# Reading a nanobody interface, swap by swap

The target is a formyltransferase family protein from Actinomycetes, possibly a single domain of it.

Target sequence: MRIVFLGYGEIGATVLGPLAERHEVTMVVTHEPAYAGLREQHVVTLAEKLGLPFRFARRADEPQVLPVLREAAPEVLVSANWRTRLPESVLNIPTRYPVNVHDALLPAYAGFGSVNWSIRNGESRIGR

Starting nanobody (VHH): EVQLVESGGGLVQAGGSLRLSCVASGITISTNSMAWYRQPPGNERDWVATIQRRFTSYADSVKGRFTVSRDNAKNTLYLQMNSLEPEDTATYYCWDYRDQIWGQGTLVTVSS

Residues are numbered sequentially along each chain, not by an antibody scheme. Target residues are always marked as such, and all others belong to the nanobody. Every structure and binding effect here is computed, not measured.

The site spans a strand, a helix and nearby loops. From CDR2, Q52 hydrogen-bonds to the backbone of target F56, R53 pairs with target E48 on the helix, and F55 lies against target F54 and R55. In the target's loops, E32 hydrogen-bonds with nanobody S33, A34 meets nanobody R98, and Q64 meets nanobody W47, T50 and Y97.

Each mutant is made from and compared with the reference, the best design so far.

## 1. D99N

With D99N in CDR3, computed binding goes down. D99 has no steady contact with the target, yet replacing its charge with a neutral amide leaves the mutant without a reliable placement. The contacts do not explain why.

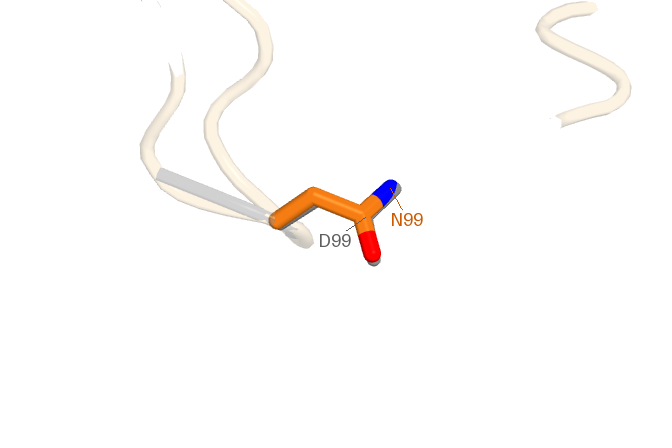
D99N overlaid on the reference pose with no target residue near enough to draw, in the close-up colours of gray for old side chains, orange for new and blue for the target. Only one of the repeated predictions is pictured each time, with dashes for its possible hydrogen bonds; only those that persist from model to model count as bonds in the text.

## 2. F55G

F55G is predicted to be very damaging. The CDR2 ring rests against target F54 and R55, and without it no dependable binding arrangement emerges. Glycine offers no side chain to cover the strand and may also loosen the loop.

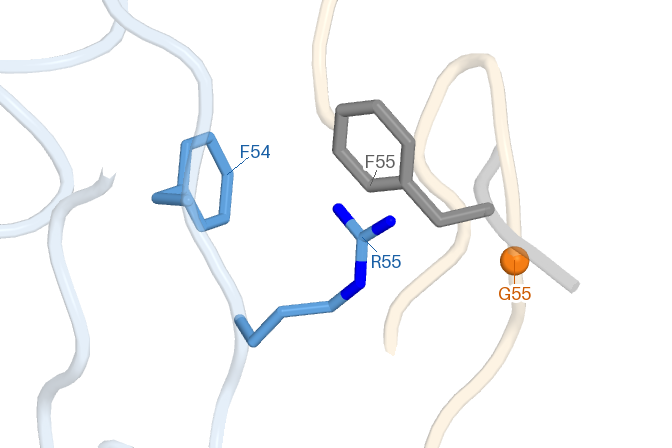
F55G beside target F54 and R55.

## 3. S33D, F55V, R98K

The mutant carrying S33D, F55V and R98K is predicted to bind much more weakly, and its position is uncertain. S33D puts an acid where a hydroxyl bonded to target E32, so repulsion is plausible. However, the packing of F55 on the strand and of R98 on target A34 may also suffer.

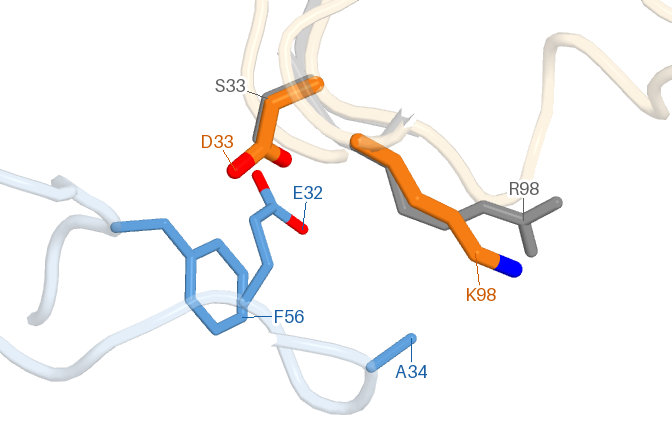
S33D and R98K overlaid on the reference pose, with target E32, A34 and F56.

## 4. N32H, F55V, D99N

Together, N32H, F55V and D99N are predicted to be advantageous, and this mutant becomes the reference. H32 in CDR1 grazes target E32 and Y35. V55 still packs against target R55 but not target F54, and N99 makes no steady contact.

The clearest gains are at target E32, which adds a hydrogen bond with the S33 backbone, plus packing and a salt bridge with R98. No single swap can take the credit. Since D99N was unfavorable alone, its effect may depend on context or simply be outweighed.

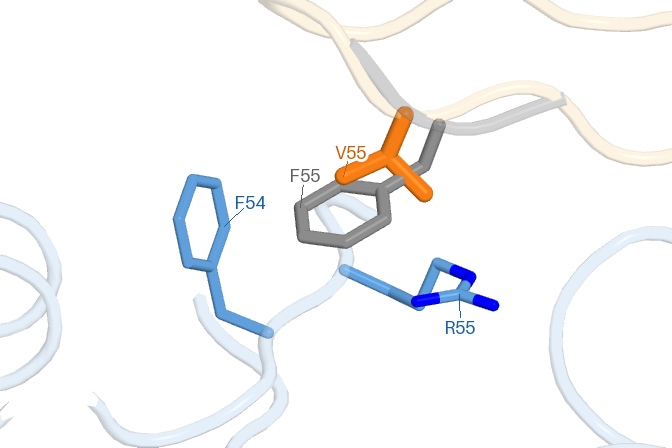
F55V beside target F54 and R55.

## 5. R53N

Computed binding drops sharply with R53N. In the reference, this arginine forms a salt bridge with target E48, hydrogen-bonds to target Q41 and lies against target F54 and F56. Short, neutral asparagine probably cannot span both helix and strand, and the mutant finds no convincing fit.

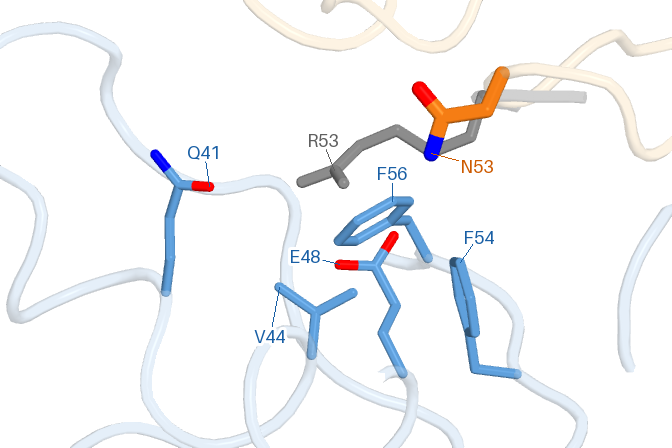
R53N overlaid on the reference pose, with target Q41, V44, E48, F54 and F56.

## 6. S33H, R53Y, Y97N

The predicted effect of S33H, R53Y and Y97N is strongly negative. Tyrosine cannot replace the charge R53 offers target E48, histidine may crowd target E32, and asparagine lacks the ring Y97 lays against target Q64. With no trustworthy model of the complex, these remain possible causes.

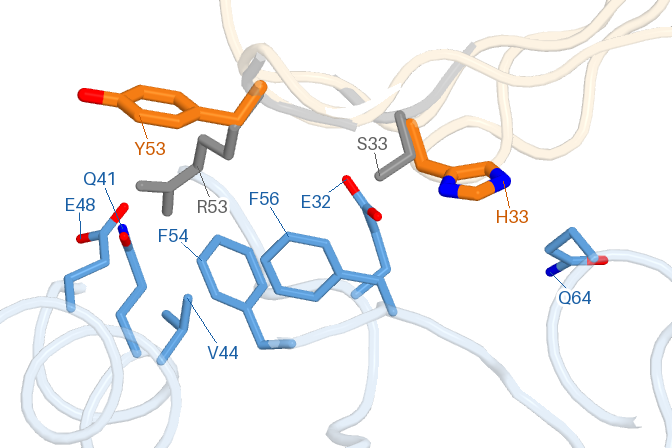
S33H and R53Y overlaid on the reference pose, with target residues including E32, E48, F54 and F56.

## 7. R53Q, Y97G, R98Y

R53Q, Y97G and R98Y are predicted to destabilize the complex greatly, leaving its geometry unresolved. Both arginines lose the charge behind their salt bridges, R53 with target E48 and R98 with target E32. R98 also lay along the target loop through Y35, and glycine strips away the ring beside target Q64.

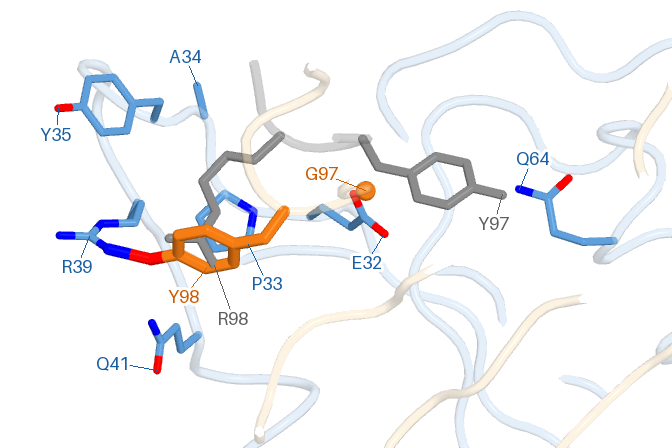
R98Y and Y97G with target residues including E32, P33, A34, Y35 and Q64.

## 8. M34L, R54K

With M34L in CDR1 and R54K in CDR2, computed binding goes up, and both swaps are carried forward. Neither position touches the target steadily before or after, so contacts offer no explanation. These conservative changes might adjust how the neighboring S33 and R53 are presented.

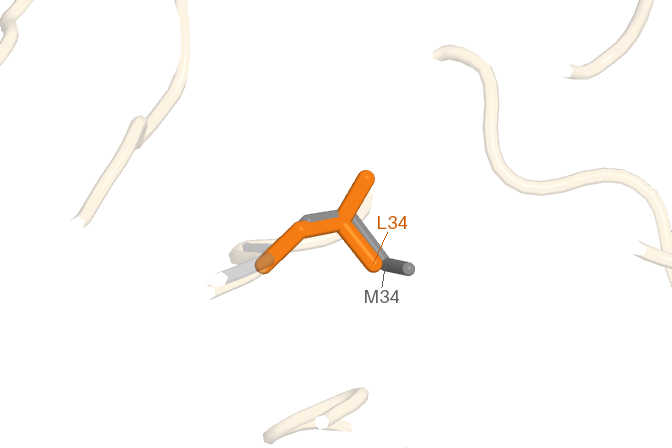
M34L, with no target residue near enough to draw.

## 9. T31P, R53I, Y97L

Combining T31P, R53I and Y97L is predicted to be highly damaging, and the nanobody cannot be placed with confidence. Isoleucine cannot pair with target E48, and leucine cannot make the hydrogen bond Y97 now forms with target Q64. T31 only brushes target E32, but proline could reshape CDR1.

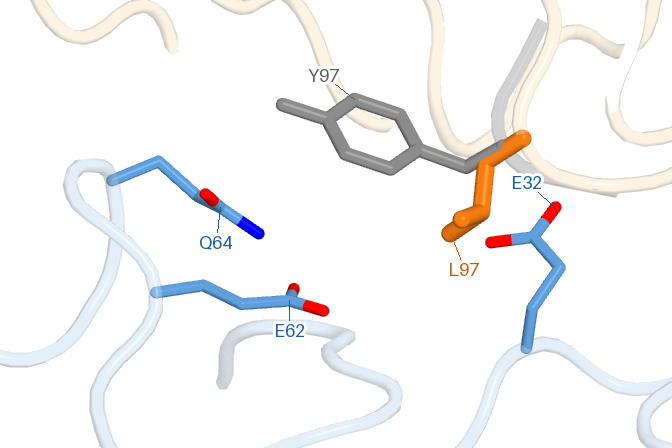
Y97L overlaid on the reference pose, with target E32, E62 and Q64.

## 10. K54R, N99D, Q100A

K54R, N99D and Q100A give a mutant predicted to bind far more weakly, with no settled orientation. Positions 54 and 99 return to their starting residues and had no steady contacts to lose, while Q100 only skimmed target R58. Such light contact does not account for the drop.

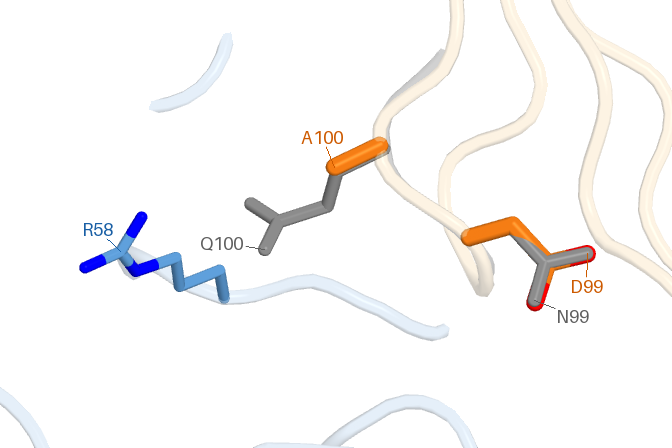
Q100A and N99D overlaid on the reference pose, with target R58.

## 11. H32Y, S33R, Q52H

Computed binding falls steeply with H32Y, S33R and Q52H, and no credible complex emerges. Arginine complements the charge of target E32 but may be too large for a place where serine already bonds closely. Histidine may miss the bond Q52 makes to the backbone of target F56. H32 had little contact to lose.

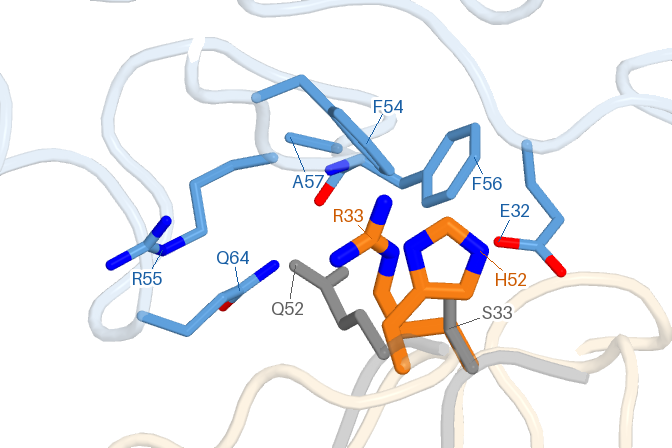
S33R and Q52H overlaid on the reference pose, with target residues including E32, R55 and F56.

## 12. S33P, Q52T, R98H

For S33P, Q52T and R98H, the predicted effect is heavily negative, and the placement is unreliable. Proline has neither a hydroxyl nor a backbone NH to offer target E32, and mostly neutral histidine is a poor substitute in R98's salt bridge with that acid. Threonine may fall short of target F56.

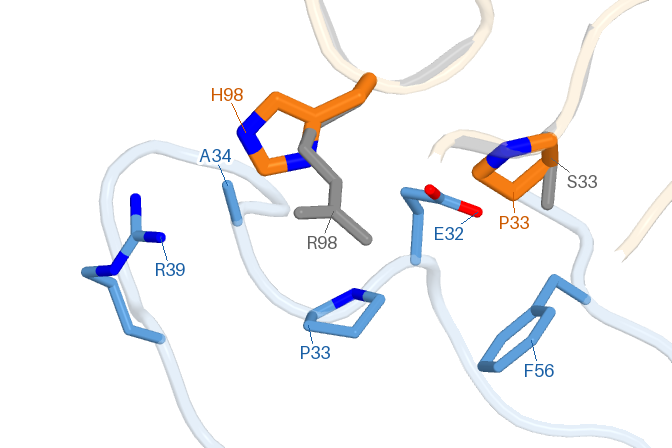
R98H and S33P overlaid on the reference pose, with target E32, P33, A34, R39 and F56.

## 13. S33D, Q52Y, S57R

S33D, Q52Y and S57R are predicted to destabilize the complex severely, so that no firm arrangement remains. Aspartate again confronts target E32, and a bulky ring replaces the amide bonded to the target strand. S57 in CDR2 lightly touches target R55 and Q64, so arginine there could bring like charges together.

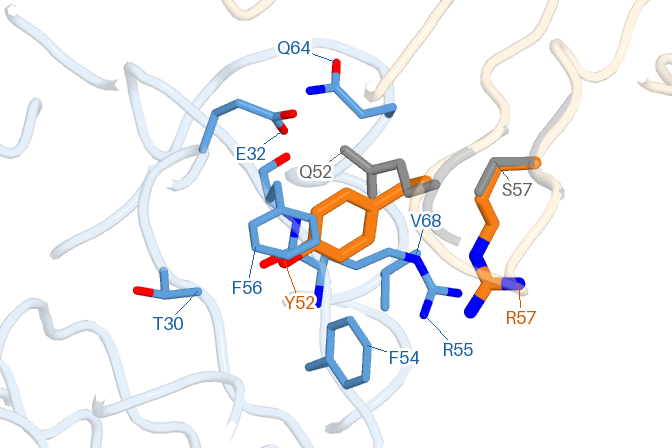
Q52Y and S57R overlaid on the reference pose, with target residues including R55, F56, Q64 and V68.

## 14. R53I, V55L, R98K

With R53I, V55L and R98K, computed binding goes down a long way, and the binding mode is unclear. Losing R53's bridge to target E48 is a likely contributor, given the result for R53N alone. The milder swaps, beside target R55 and E32, cannot be judged separately.

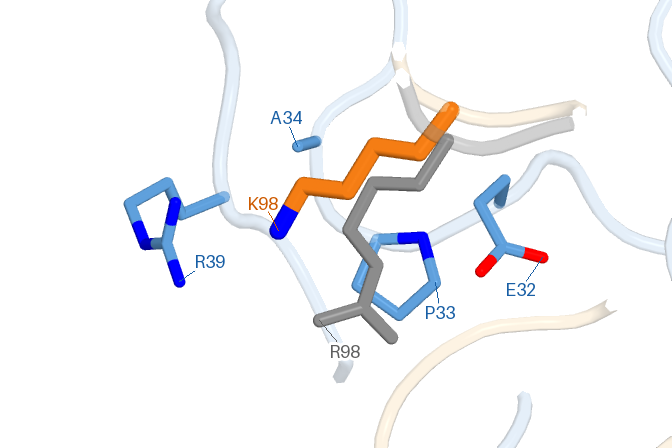
R98K overlaid on the reference pose, with target E32, P33, A34 and R39.

## 15. S57W

S57W is predicted to stabilize the complex and joins the reference. Where serine made only glancing contact, tryptophan packs against target R55, Q64 and V68 and hydrogen-bonds to the backbone of target Q64. Its broad ring appears to fill available space while supplying a polar NH.

Elsewhere, Q52 gains packing on target R55, and framework K63 forms a salt bridge with target E71. These gains seem to outweigh the packing lost by T50 on target Q64, V55 on target R55 and R98 on target E32.

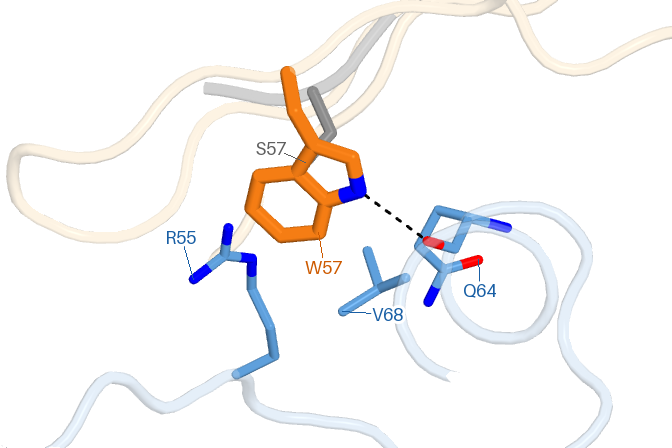
S57W with target R55, Q64 and V68.

## 16. T56A

The T56A mutant is predicted to bind more weakly. Neither residue at this CDR2 position contacts the target steadily, and new hydrogen bonds even appear, from Q52 to the backbone of target F54 and from Q100 to target R58. The contacts leave the decline unexplained, though threonine may help support the loop.

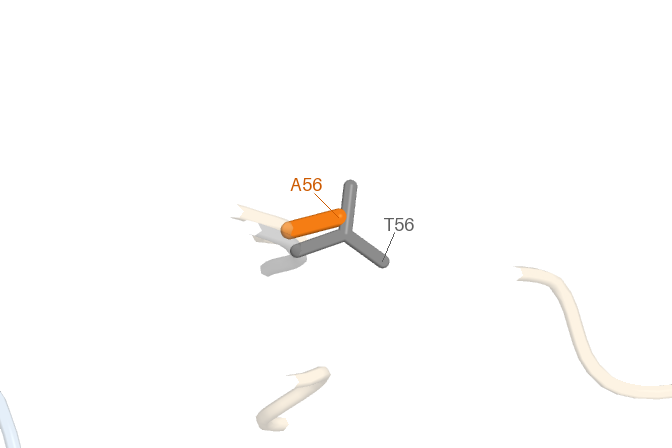
T56A, with no target residue near enough to draw.

## 17. S33L

On its own, S33L has a large negative predicted effect. Serine bonds to target E32 through both side chain and backbone, whereas the leucine mutant has no well-defined fit. A bulky hydrocarbon beside a carboxylate probably costs both hydrogen bonding and room.

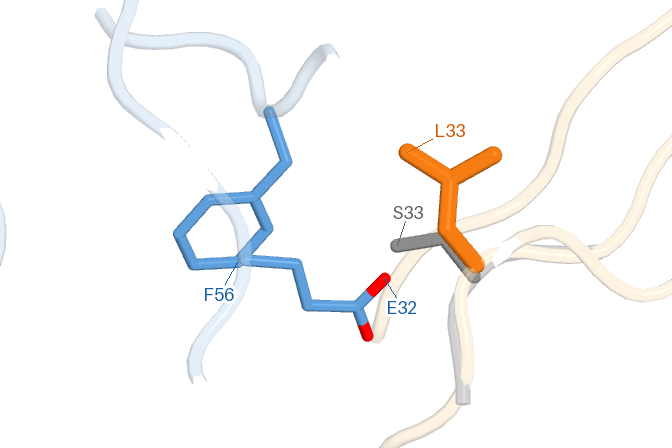
S33L overlaid on the reference pose, with target E32 and F56.

## 18. R53K, Q100W

R53K with Q100W is predicted to be very damaging. Lysine keeps the bridge to target E48 but loses the packing on target F56. W100 extends the contact with target R58 to target H31 and T84.

Meanwhile, W57 leaves target V68 and trades its bond to the backbone of target Q64 for one to the side chain, and K63 loses target E71. The interface seems to shift unfavorably, and either swap could be responsible.

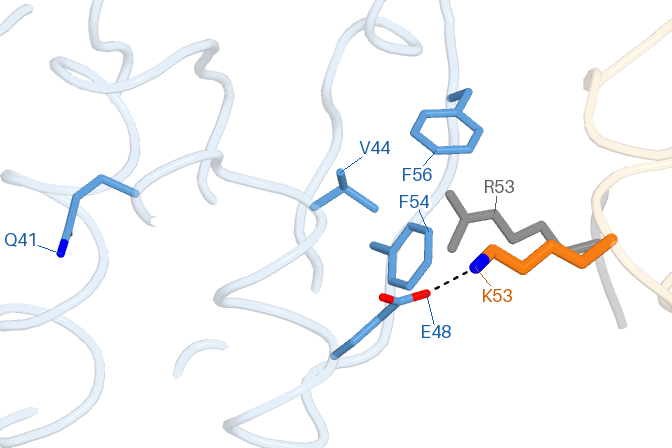
R53K with target Q41, V44, E48, F54 and F56.

## 19. V55D, Y97M, R98L

Computed binding goes down markedly with V55D, Y97M and R98L. D55 gains a salt bridge with target R55, and M97 packs on target F56 and A57 instead of target Q64. L98 packs along the target loop and bonds to target E32 through its backbone, but cannot form a salt bridge. The new contacts apparently fail to repay the lost ones.

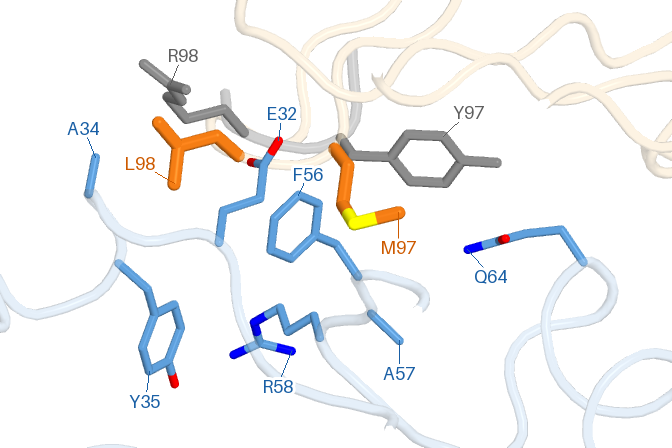
R98L and Y97M with target residues including E32, A34, Y35, F56, A57 and Q64.

## What this target wants from a binder

The best design is mutant 15, carrying N32H, M34L, R54K, F55V, S57W and D99N. It is predicted to bind much more tightly than the start, with moderate confidence in the modelled interface.

Final sequence: EVQLVESGGGLVQAGGSLRLSCVASGITISTHSLAWYRQPPGNERDWVATIQRKVTWYADSVKGRFTVSRDNAKNTLYLQMNSLEPEDTATYYCWDYRNQIWGQGTLVTVSS

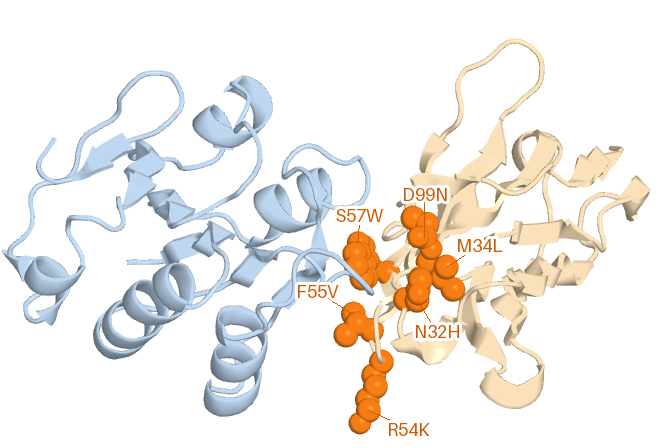
The whole final complex, with the target pale blue, the nanobody pale orange and side chains that differ from the start as orange spheres.

The predictions favor a small hydrogen-bonding serine at 33 for target E32, an arginine at 53 that both pairs with target E48 and packs on target F56, and tryptophan at 57 against target R55, Q64 and V68. Single swaps support each choice.

They also favor keeping Q52 at the target strand, Y97 against target Q64 and R98 paired with target E32, although these were changed only in combinations. The framework contributes too, with Y37 and W47 against target P63 and K63 paired with target E71.

On these predictions, avoid bulk or acid at 33, loss of arginine at 53 and glycine at 55, where valine can serve. Even residues without steady contacts, such as T56, deserve caution, and extra contacts are unlikely to help if they displace the ones that carry the interface.